Engineer: The binder covers a largely helical surface of a DUF2007 domain-containing protein from Actinokineospora, where hydrophobic side chains lie among charged ones.

The target is MTARVVLAEFGQADMHAVARLLRDSGIEVVFAGHGSPDQVVTIAIQEDADAIAVDEHVGMVTARLKEQNAADIEVYDYIDVLTWAAKAKVVTDLTVIVTLW

The starting minibinder is SKSKAEQLIEKIEALIKELKKMRENLKNNEEYKERAHEIFKILIAIYNILKADDSLSEEEIEEIVKIIREALKEVLELYDELANQ

Here is the predicted structure of the unmutated complex.
């Protein structure tokens, strides 16, 4: 099962770099671009996404998901989505964990 | 005798230094991209350790998470720079 995230650019962060890093890590990325929060939520529901990642307006997107009864879709800022990969079990590397100890 | 938090901070700081050095000398795009992705996986592994570890204080976790976020920003900057060569 491949995790899927919708990315949106509401502000100035370069979400294309985020998309490239996530795709290199085996995550399916739907790039919603500069859409409104409503459009992004609609896309995420239609795509059956596991998460939405945004550079701004995490709270607004979260509220809109709740209004649409889709609160199971998680919302992250563009840095925190990178840590979401471990939750999606796509980037686990037990060798690295052992090496750190 | 270094604490666990100090050991993790030192490892993350070393990774940040490595990322910054690669950003200063963008010569081997494929090798640097591979290493940047490897560093990304290391940072995620450290993050997972923090979430599972009962021995770290909330203050220690917060400090380490801030440094992880800094390192992740460095990874993203390097990824962007490598794509734009």
């Amino acid at each position: 099962m491949t995790a899927r995230v919708v990315l949106a650019e509401f502000g100035q962060a370069d979400m294309h770099a985020v998309a490239r890093l996530l795709r290199d890590s085996g995550i399916e990325v739907v790039f919603a671009g500069h859409g409104s929060p409503d459009q992004v939520v609609t896309i995420a529901i239609q795509e059956d996404a596991d998460a939405i990642a945004v550079d701004e307006h995490v709270g607004m997107v979260t509220a809109r998901l709740k209004e649409q009864n889709a609160a199971d879709i998680e919302v992250y800022d563009y840095i925190d989505v990178l840590t979401w990969a471990a939750k999606a079990k796509v980037v686990t590397d037990l060798t690295v964990i052992v090496t750190l100890w | 005798s270094k604490s666990k938090a100090e050991q993790l901070i030192e490892k993350i700081e070393a990774l940040i230094k490595e990322l910054k050095k690669m950003r200063e000398n963008l010569k081997n795009n494929e090798e640097y991209k591979e290493r940047a992705h490897e560093i990304f996986k290391i940072l995620i592994a450290i993050y997972n350790i923090l979430k599972a570890d009962d021995s770290l204080s909330e203050e220690e976790i917060e400090e380490i998470v801030k440094i992880i976020r800094e390192a992740l920003k460095e990874v993203l900057e390097l990824y962007d720079e490598l794509a734009n060569q």

Analyst: The binder meets that surface with its second and third helices. All structures and outcomes here are computed by a model, not measured. Each mutant is compared with the reference, the best design so far.

Engineer: Take Y79E. The binder's Y79, in helix 3, lies against target R20, L21 and D24 and hydrogen-bonds to D24.

Analyst: It is predicted to bind far worse, and the model cannot place it reliably. Glutamate probably loses the ring's packing while bringing negative charge up to D24.

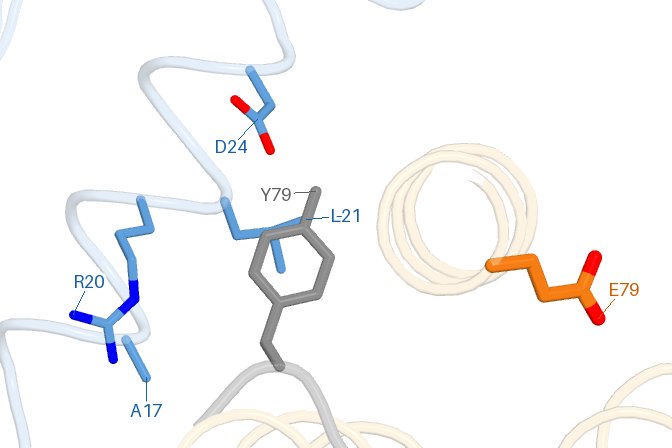
Y79E overlaid on the reference pose near target A17, R20, L21 and D24, with the old side chain gray, the new one orange and target residues blue. The close-ups each come from a single predicted structure, whose polar contacts are dashed; the text counts only contacts that most of the models share.

Engineer: What about N48Q, in helix 2? The asparagine has no consistent contact with the target.

Analyst: It ranks about the same. Glutamine hydrogen-bonds to target T92 and the backbone of A86, but such bonds may only replace ones made with water.

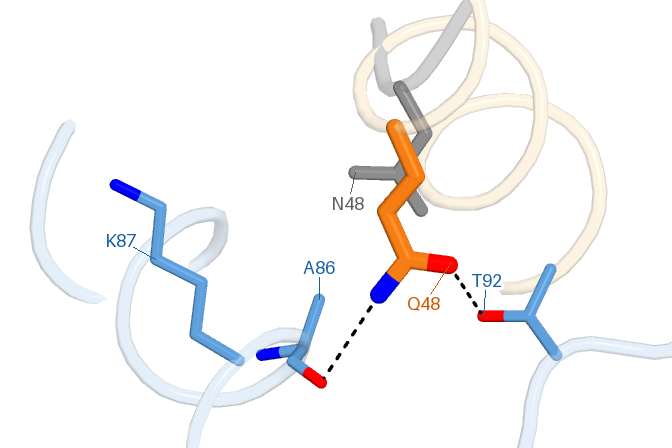
N48Q beside target A86, K87 and T92.

Engineer: And I44S? This helix 2 isoleucine rests on target T83 and A86.

Analyst: The score is essentially unchanged. Serine only grazes L82, T83 and A86, so the isoleucine's bulk seems dispensable.

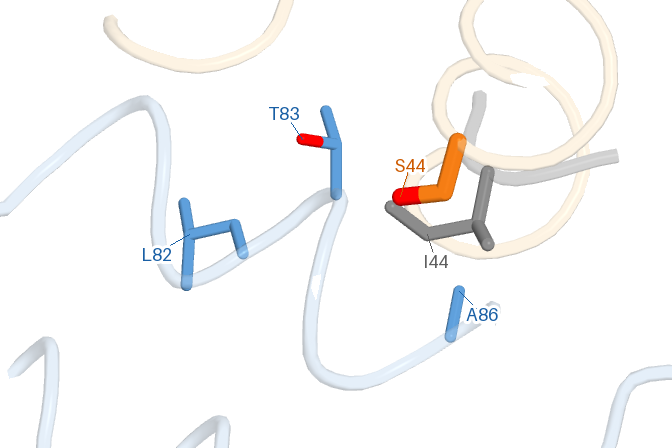
I44S with target L82, T83 and A86.

Engineer: The binder's D80, in helix 3, forms a salt bridge with target R20 but sits near the negative D14. What does D80E do?

Analyst: It ranks level with the reference. Glutamate touches D14, keeping like charges together, and the salt bridge goes. Elsewhere, binder K11 gains a hydrogen bond to the target's L100 backbone, and binder A83 leaves R20. These changes may cancel.

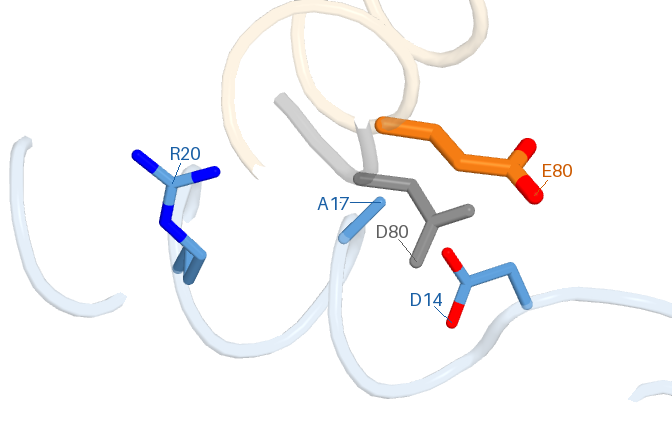
D80E near target D14, A17 and R20.

Engineer: How does L76I fare? This helix 3 leucine nestles among target A17, V18, L21, Y78 and L82.

Analyst: It is inferior by the score. Isoleucine keeps V18, Y78 and L82 but loses A17 and L21. Branching closer to the backbone, it probably fills this hydrophobic hollow less well.

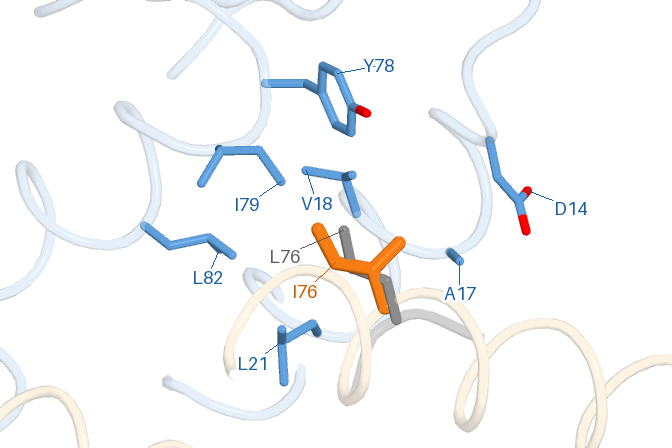
L76I among target D14, A17, V18, L21, Y78, I79 and L82.

Engineer: D54P changes a binder loop residue with no lasting target contact.

Analyst: Predicted binding is about the same. Proline stays off the target too, and the loop apparently accepts its rigidity.

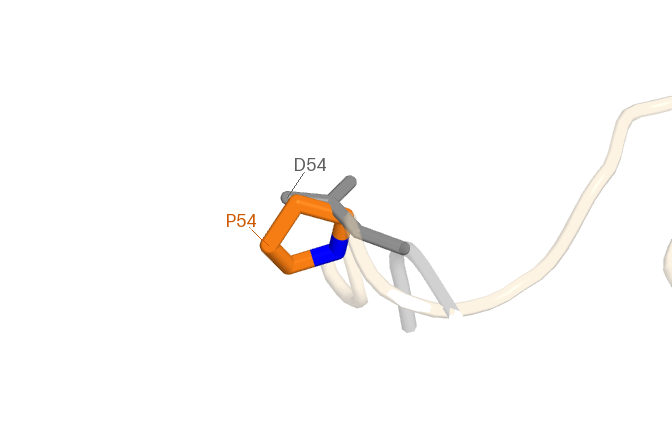
D54P, with no target residue close enough to draw.

Engineer: What of F40N? The phenylalanine, in helix 2, presses against target L21 and L82.

Analyst: This mutant is far less likely to bind, by the model, which finds no trustworthy arrangement for the pair. A small polar amide is presumably a poor cover for those leucines.

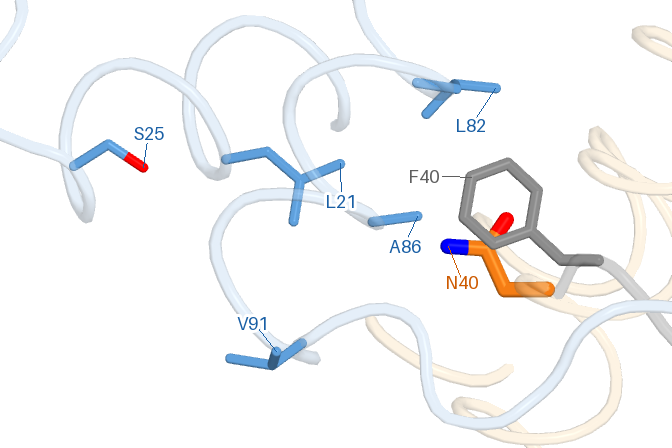
F40N with target L21, S25, L82, A86 and V91.

Engineer: Consider R69Y, in helix 3. The arginine forms salt bridges with target D77 and D80 and leans on I79.

Analyst: It ranks far worse, with no dependable binding mode. Tyrosine cannot form those bridges, and its large, rigid ring may fit badly. This mutant alone cannot separate those explanations.

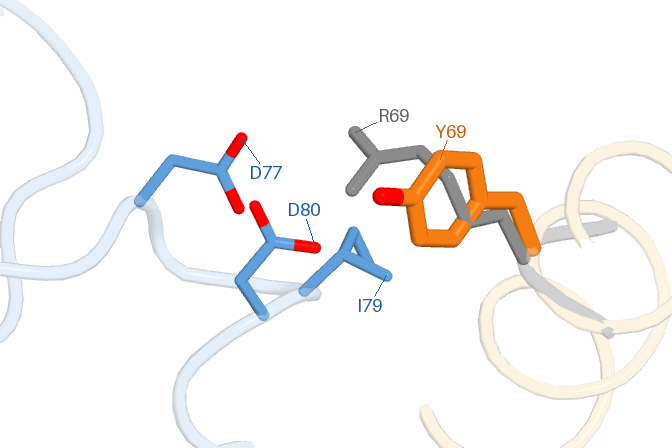
R69Y overlaid on the reference pose beside target D77, I79 and D80.

Engineer: And H37F, in helix 2? The histidine touches target D24 and hydrogen-bonds to S25.

Analyst: It is predicted to bind better, and becomes the reference. Phenylalanine gives up the hydrogen bond but lies against L21 as well as D24 and S25. Binder K11 also bonds to the target's L100 backbone. Since D80E gained that bond without benefit, extra hydrophobic cover over L21 is the likelier cause.

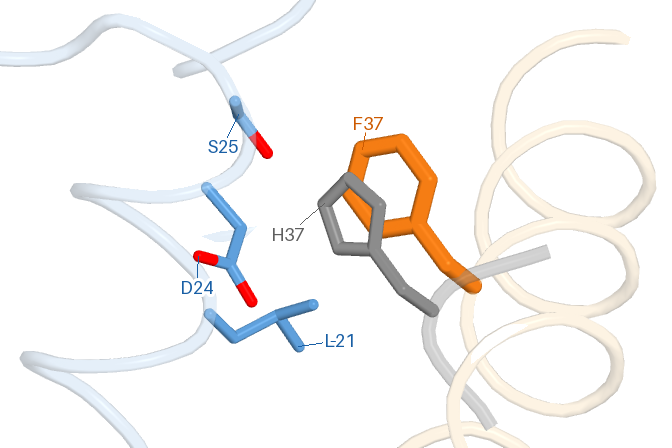
H37F against target L21, D24 and S25.

Engineer: With F37 in place, what does I44E do? The isoleucine still sits on target T83 and A86.

Analyst: It is far inferior by the score, and its placement is uncertain. Serine was tolerated here, so lost bulk is an unlikely explanation. The cost probably comes from burying a charge near target L82 and A86.

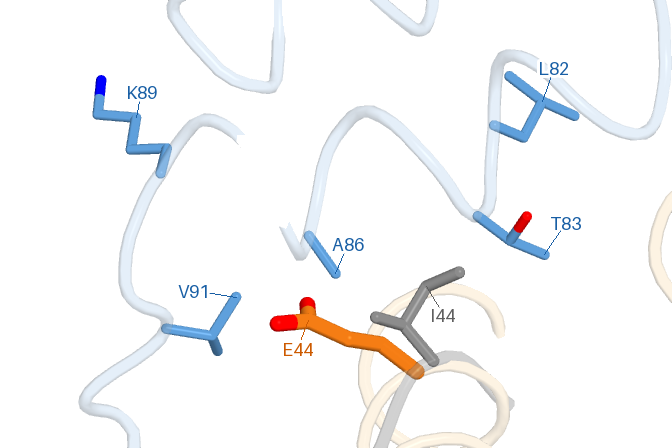
I44E overlaid on the reference pose near target L82, T83, A86, K89 and V91.

Engineer: Take D80S. The binder's aspartate still pairs with target R20 and lies close to D14.

Analyst: It ranks better, so the reference now carries both F37 and S80. Serine touches D14 and hydrogen-bonds to it. Replacing repulsion with a hydrogen bond seems to outweigh the lost salt bridge, which fits the lack of gain from the still negative glutamate. Meanwhile, binder K11 loses its bond to L100, A83 leaves R20, and Y79 loses its packing against D24 while keeping the hydrogen bond.

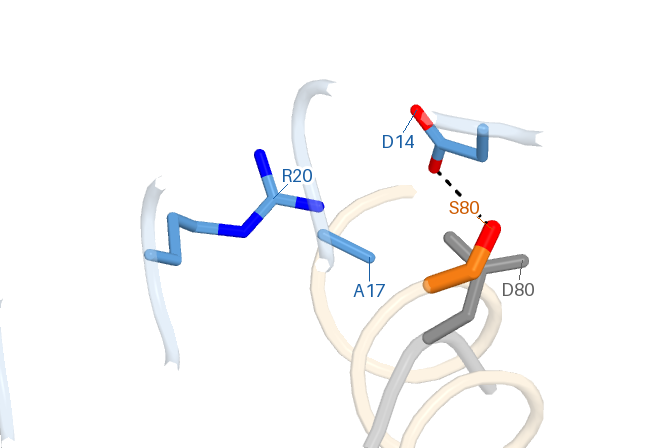
D80S beside target D14, A17 and R20.

Engineer: What about Y79W? The tyrosine now rests on target R20 and L21, with that hydrogen bond to D24.

Analyst: The model rates it far less likely to bind and gives no reliable pose. An aromatic ring alone appears insufficient: tryptophan is larger and lacks the hydroxyl, so it may spoil both the fit and the bond.

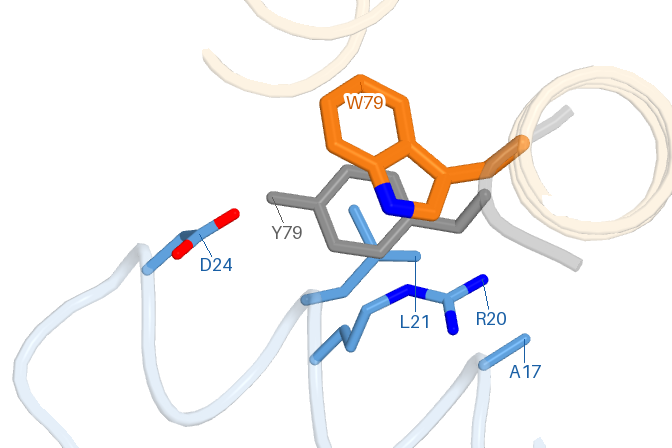
Y79W with target A17, R20, L21 and D24.

Engineer: How about I44L, again replacing the isoleucine on target T83 and A86?

Analyst: Its rank is much the same. Leucine keeps those contacts and reaches V91. Binder K11 and I42 pick up target L100, while binder L76 loses L21. Position 44 seems to accept varied uncharged side chains.

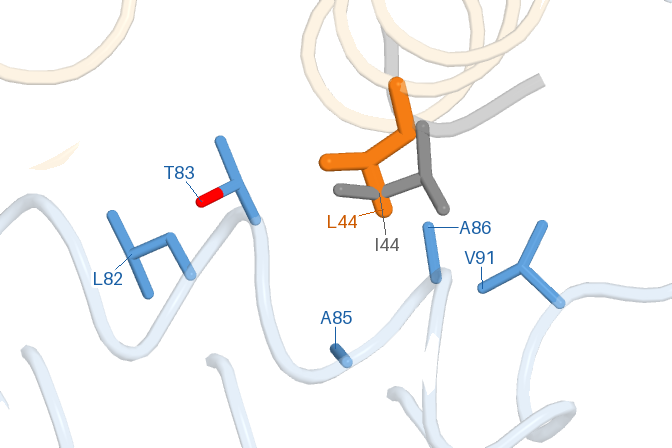
I44L near target L82, T83, A85, A86 and V91.

Engineer: In helix 2, I49 touches the target's terminal W101. What happens with I49T?

Analyst: It is comparable by the score. Threonine loses W101 and merely brushes I97, suggesting that contact with the target's tail matters little.

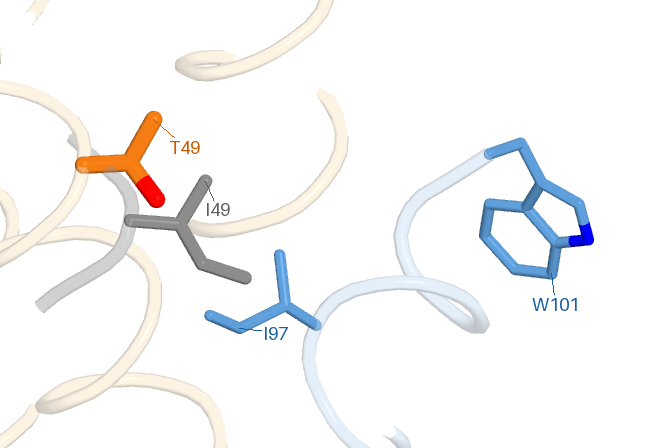
I49T with target I97 and W101.

Engineer: And R69H? The arginine still bridges to target D77 and D80 and contacts I79.

Analyst: It is predicted to bind about as well. Histidine keeps I79 without either salt bridge, so the bridges appear optional. Tyrosine's result more likely reflects size or shape, although it arose in an earlier reference.

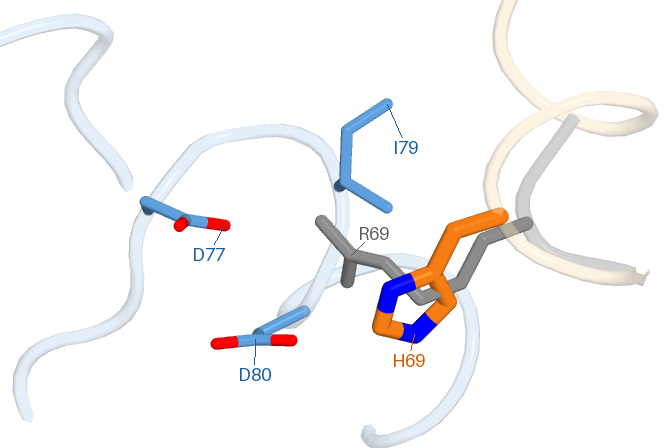
R69H beside target D77, I79 and D80.

Engineer: What does A45M do? This helix 2 alanine touched target I97 at the start, but has no persistent contact in the reference.

Analyst: The ranking holds steady. Methionine reaches V96 and L100, so added packing near the tail seems to earn little.

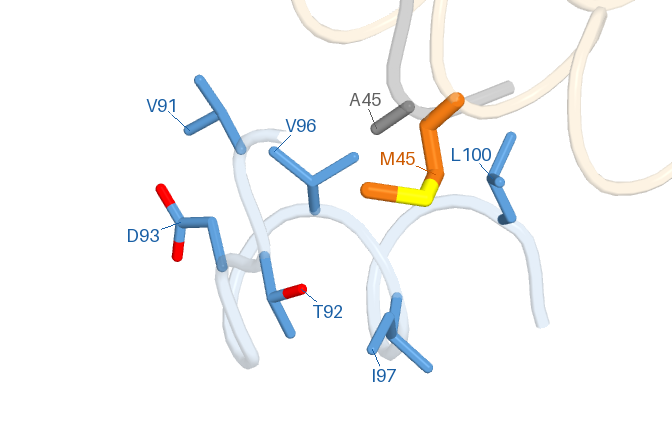
A45M among target V91, T92, D93, V96, I97 and L100.

Engineer: Consider N48D. The binder's asparagine now just skims target T92.

Analyst: By the model, it is about as likely to bind. Aspartate makes no stable contact, and binder Y79 regains its packing against D24. Position 48 probably stays exposed enough to tolerate a charge.

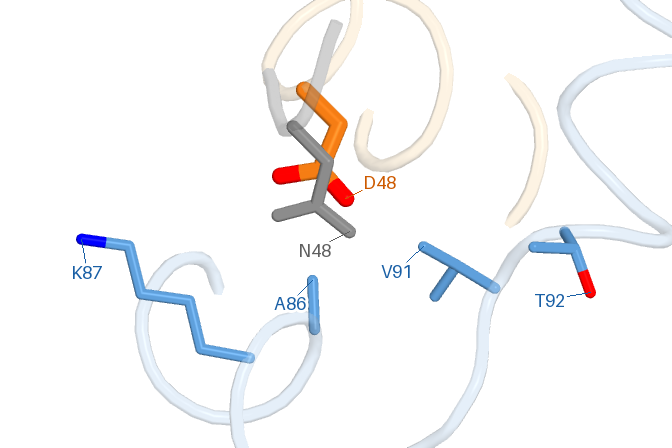
N48D near target A86, K87, V91 and T92.

Engineer: And K4F, in helix 1, where the lysine has no regular target contact?

Analyst: It ranks alongside the reference. Phenylalanine finds no steady partner either, so the added hydrophobic surface presumably goes unused.

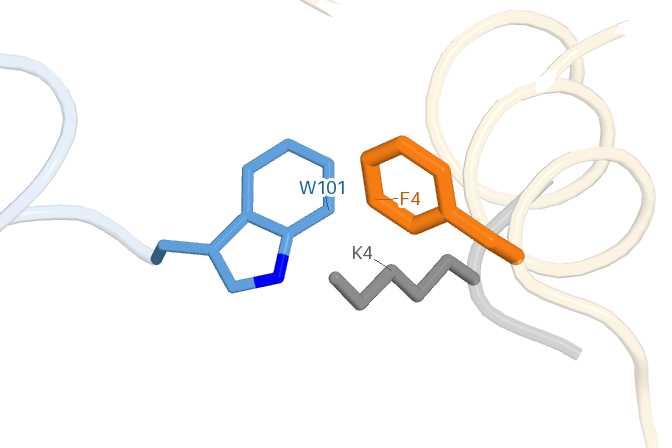
K4F with target W101.

Engineer: What does Y79E do with F37 and S80 present? The tyrosine contacts target R20 and L21 and hydrogen-bonds to D24.

Analyst: Again it is predicted to bind far worse, with no credible pose. Those replacements do not appear to offset losing the ring and placing an acid beside D24.

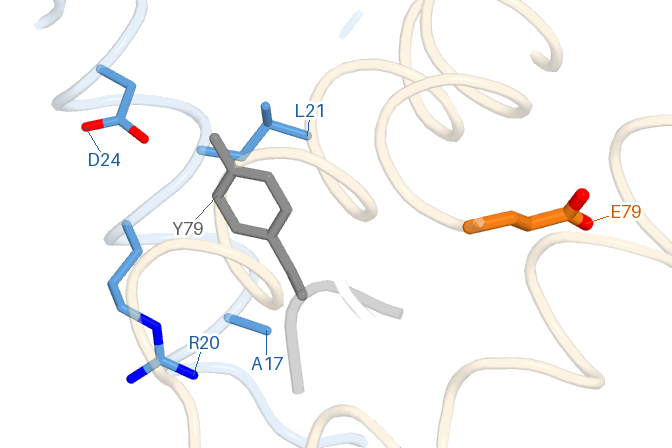
Y79E overlaid on the reference pose with target A17, R20, L21 and D24.

Engineer: Which design comes out best overall?

Analyst: The one carrying H37F and D80S. It ranks better than the start, and its predicted interface is confident.

Its sequence is SKSKAEQLIEKIEALIKELKKMRENLKNNEEYKERAFEIFKILIAIYNILKADDSLSEEEIEEIVKIIREALKEVLELYSELANQ

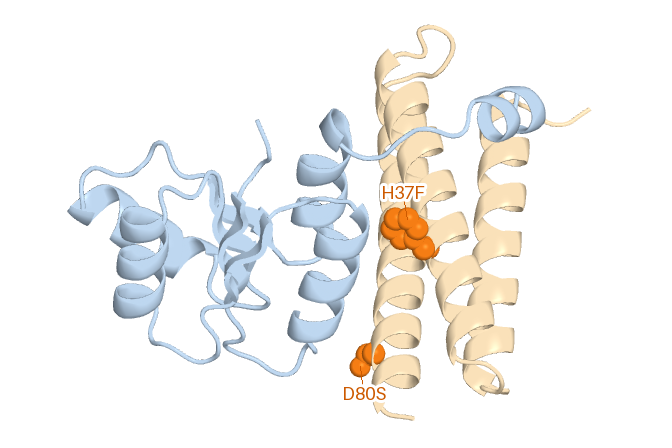
The whole final complex, with the target pale blue, the binder pale orange and side chains that differ from the start as orange spheres.

Engineer: So what does this target want from a binder?

Analyst: The predictions favor close hydrophobic cover over target L21 and L82, with phenylalanine at binder position 40 and leucine at 76, extended by phenylalanine at 37. Position 79 favors tyrosine, which lies on R20 and L21 and bonds to D24. At 80, a small neutral hydrogen-bond donor suits target D14 better than an acid does.

Binder position 69 takes arginine or histidine against target I79, and 44 takes isoleucine, leucine or serine. Binder K33 pairs with target D24, Y47 touches T83, and L72 and K73 meet I79, but their importance is untested. The replacements at 4, 45, 48, 49 and 54 make little difference.

The predictions argue against glutamate at 44 or 79, asparagine at 40, tyrosine at 69, tryptophan at 79 and, less strongly, isoleucine at 76. They favor a snug fit around L21 and less charge conflict at D14 over extra contacts at the edges.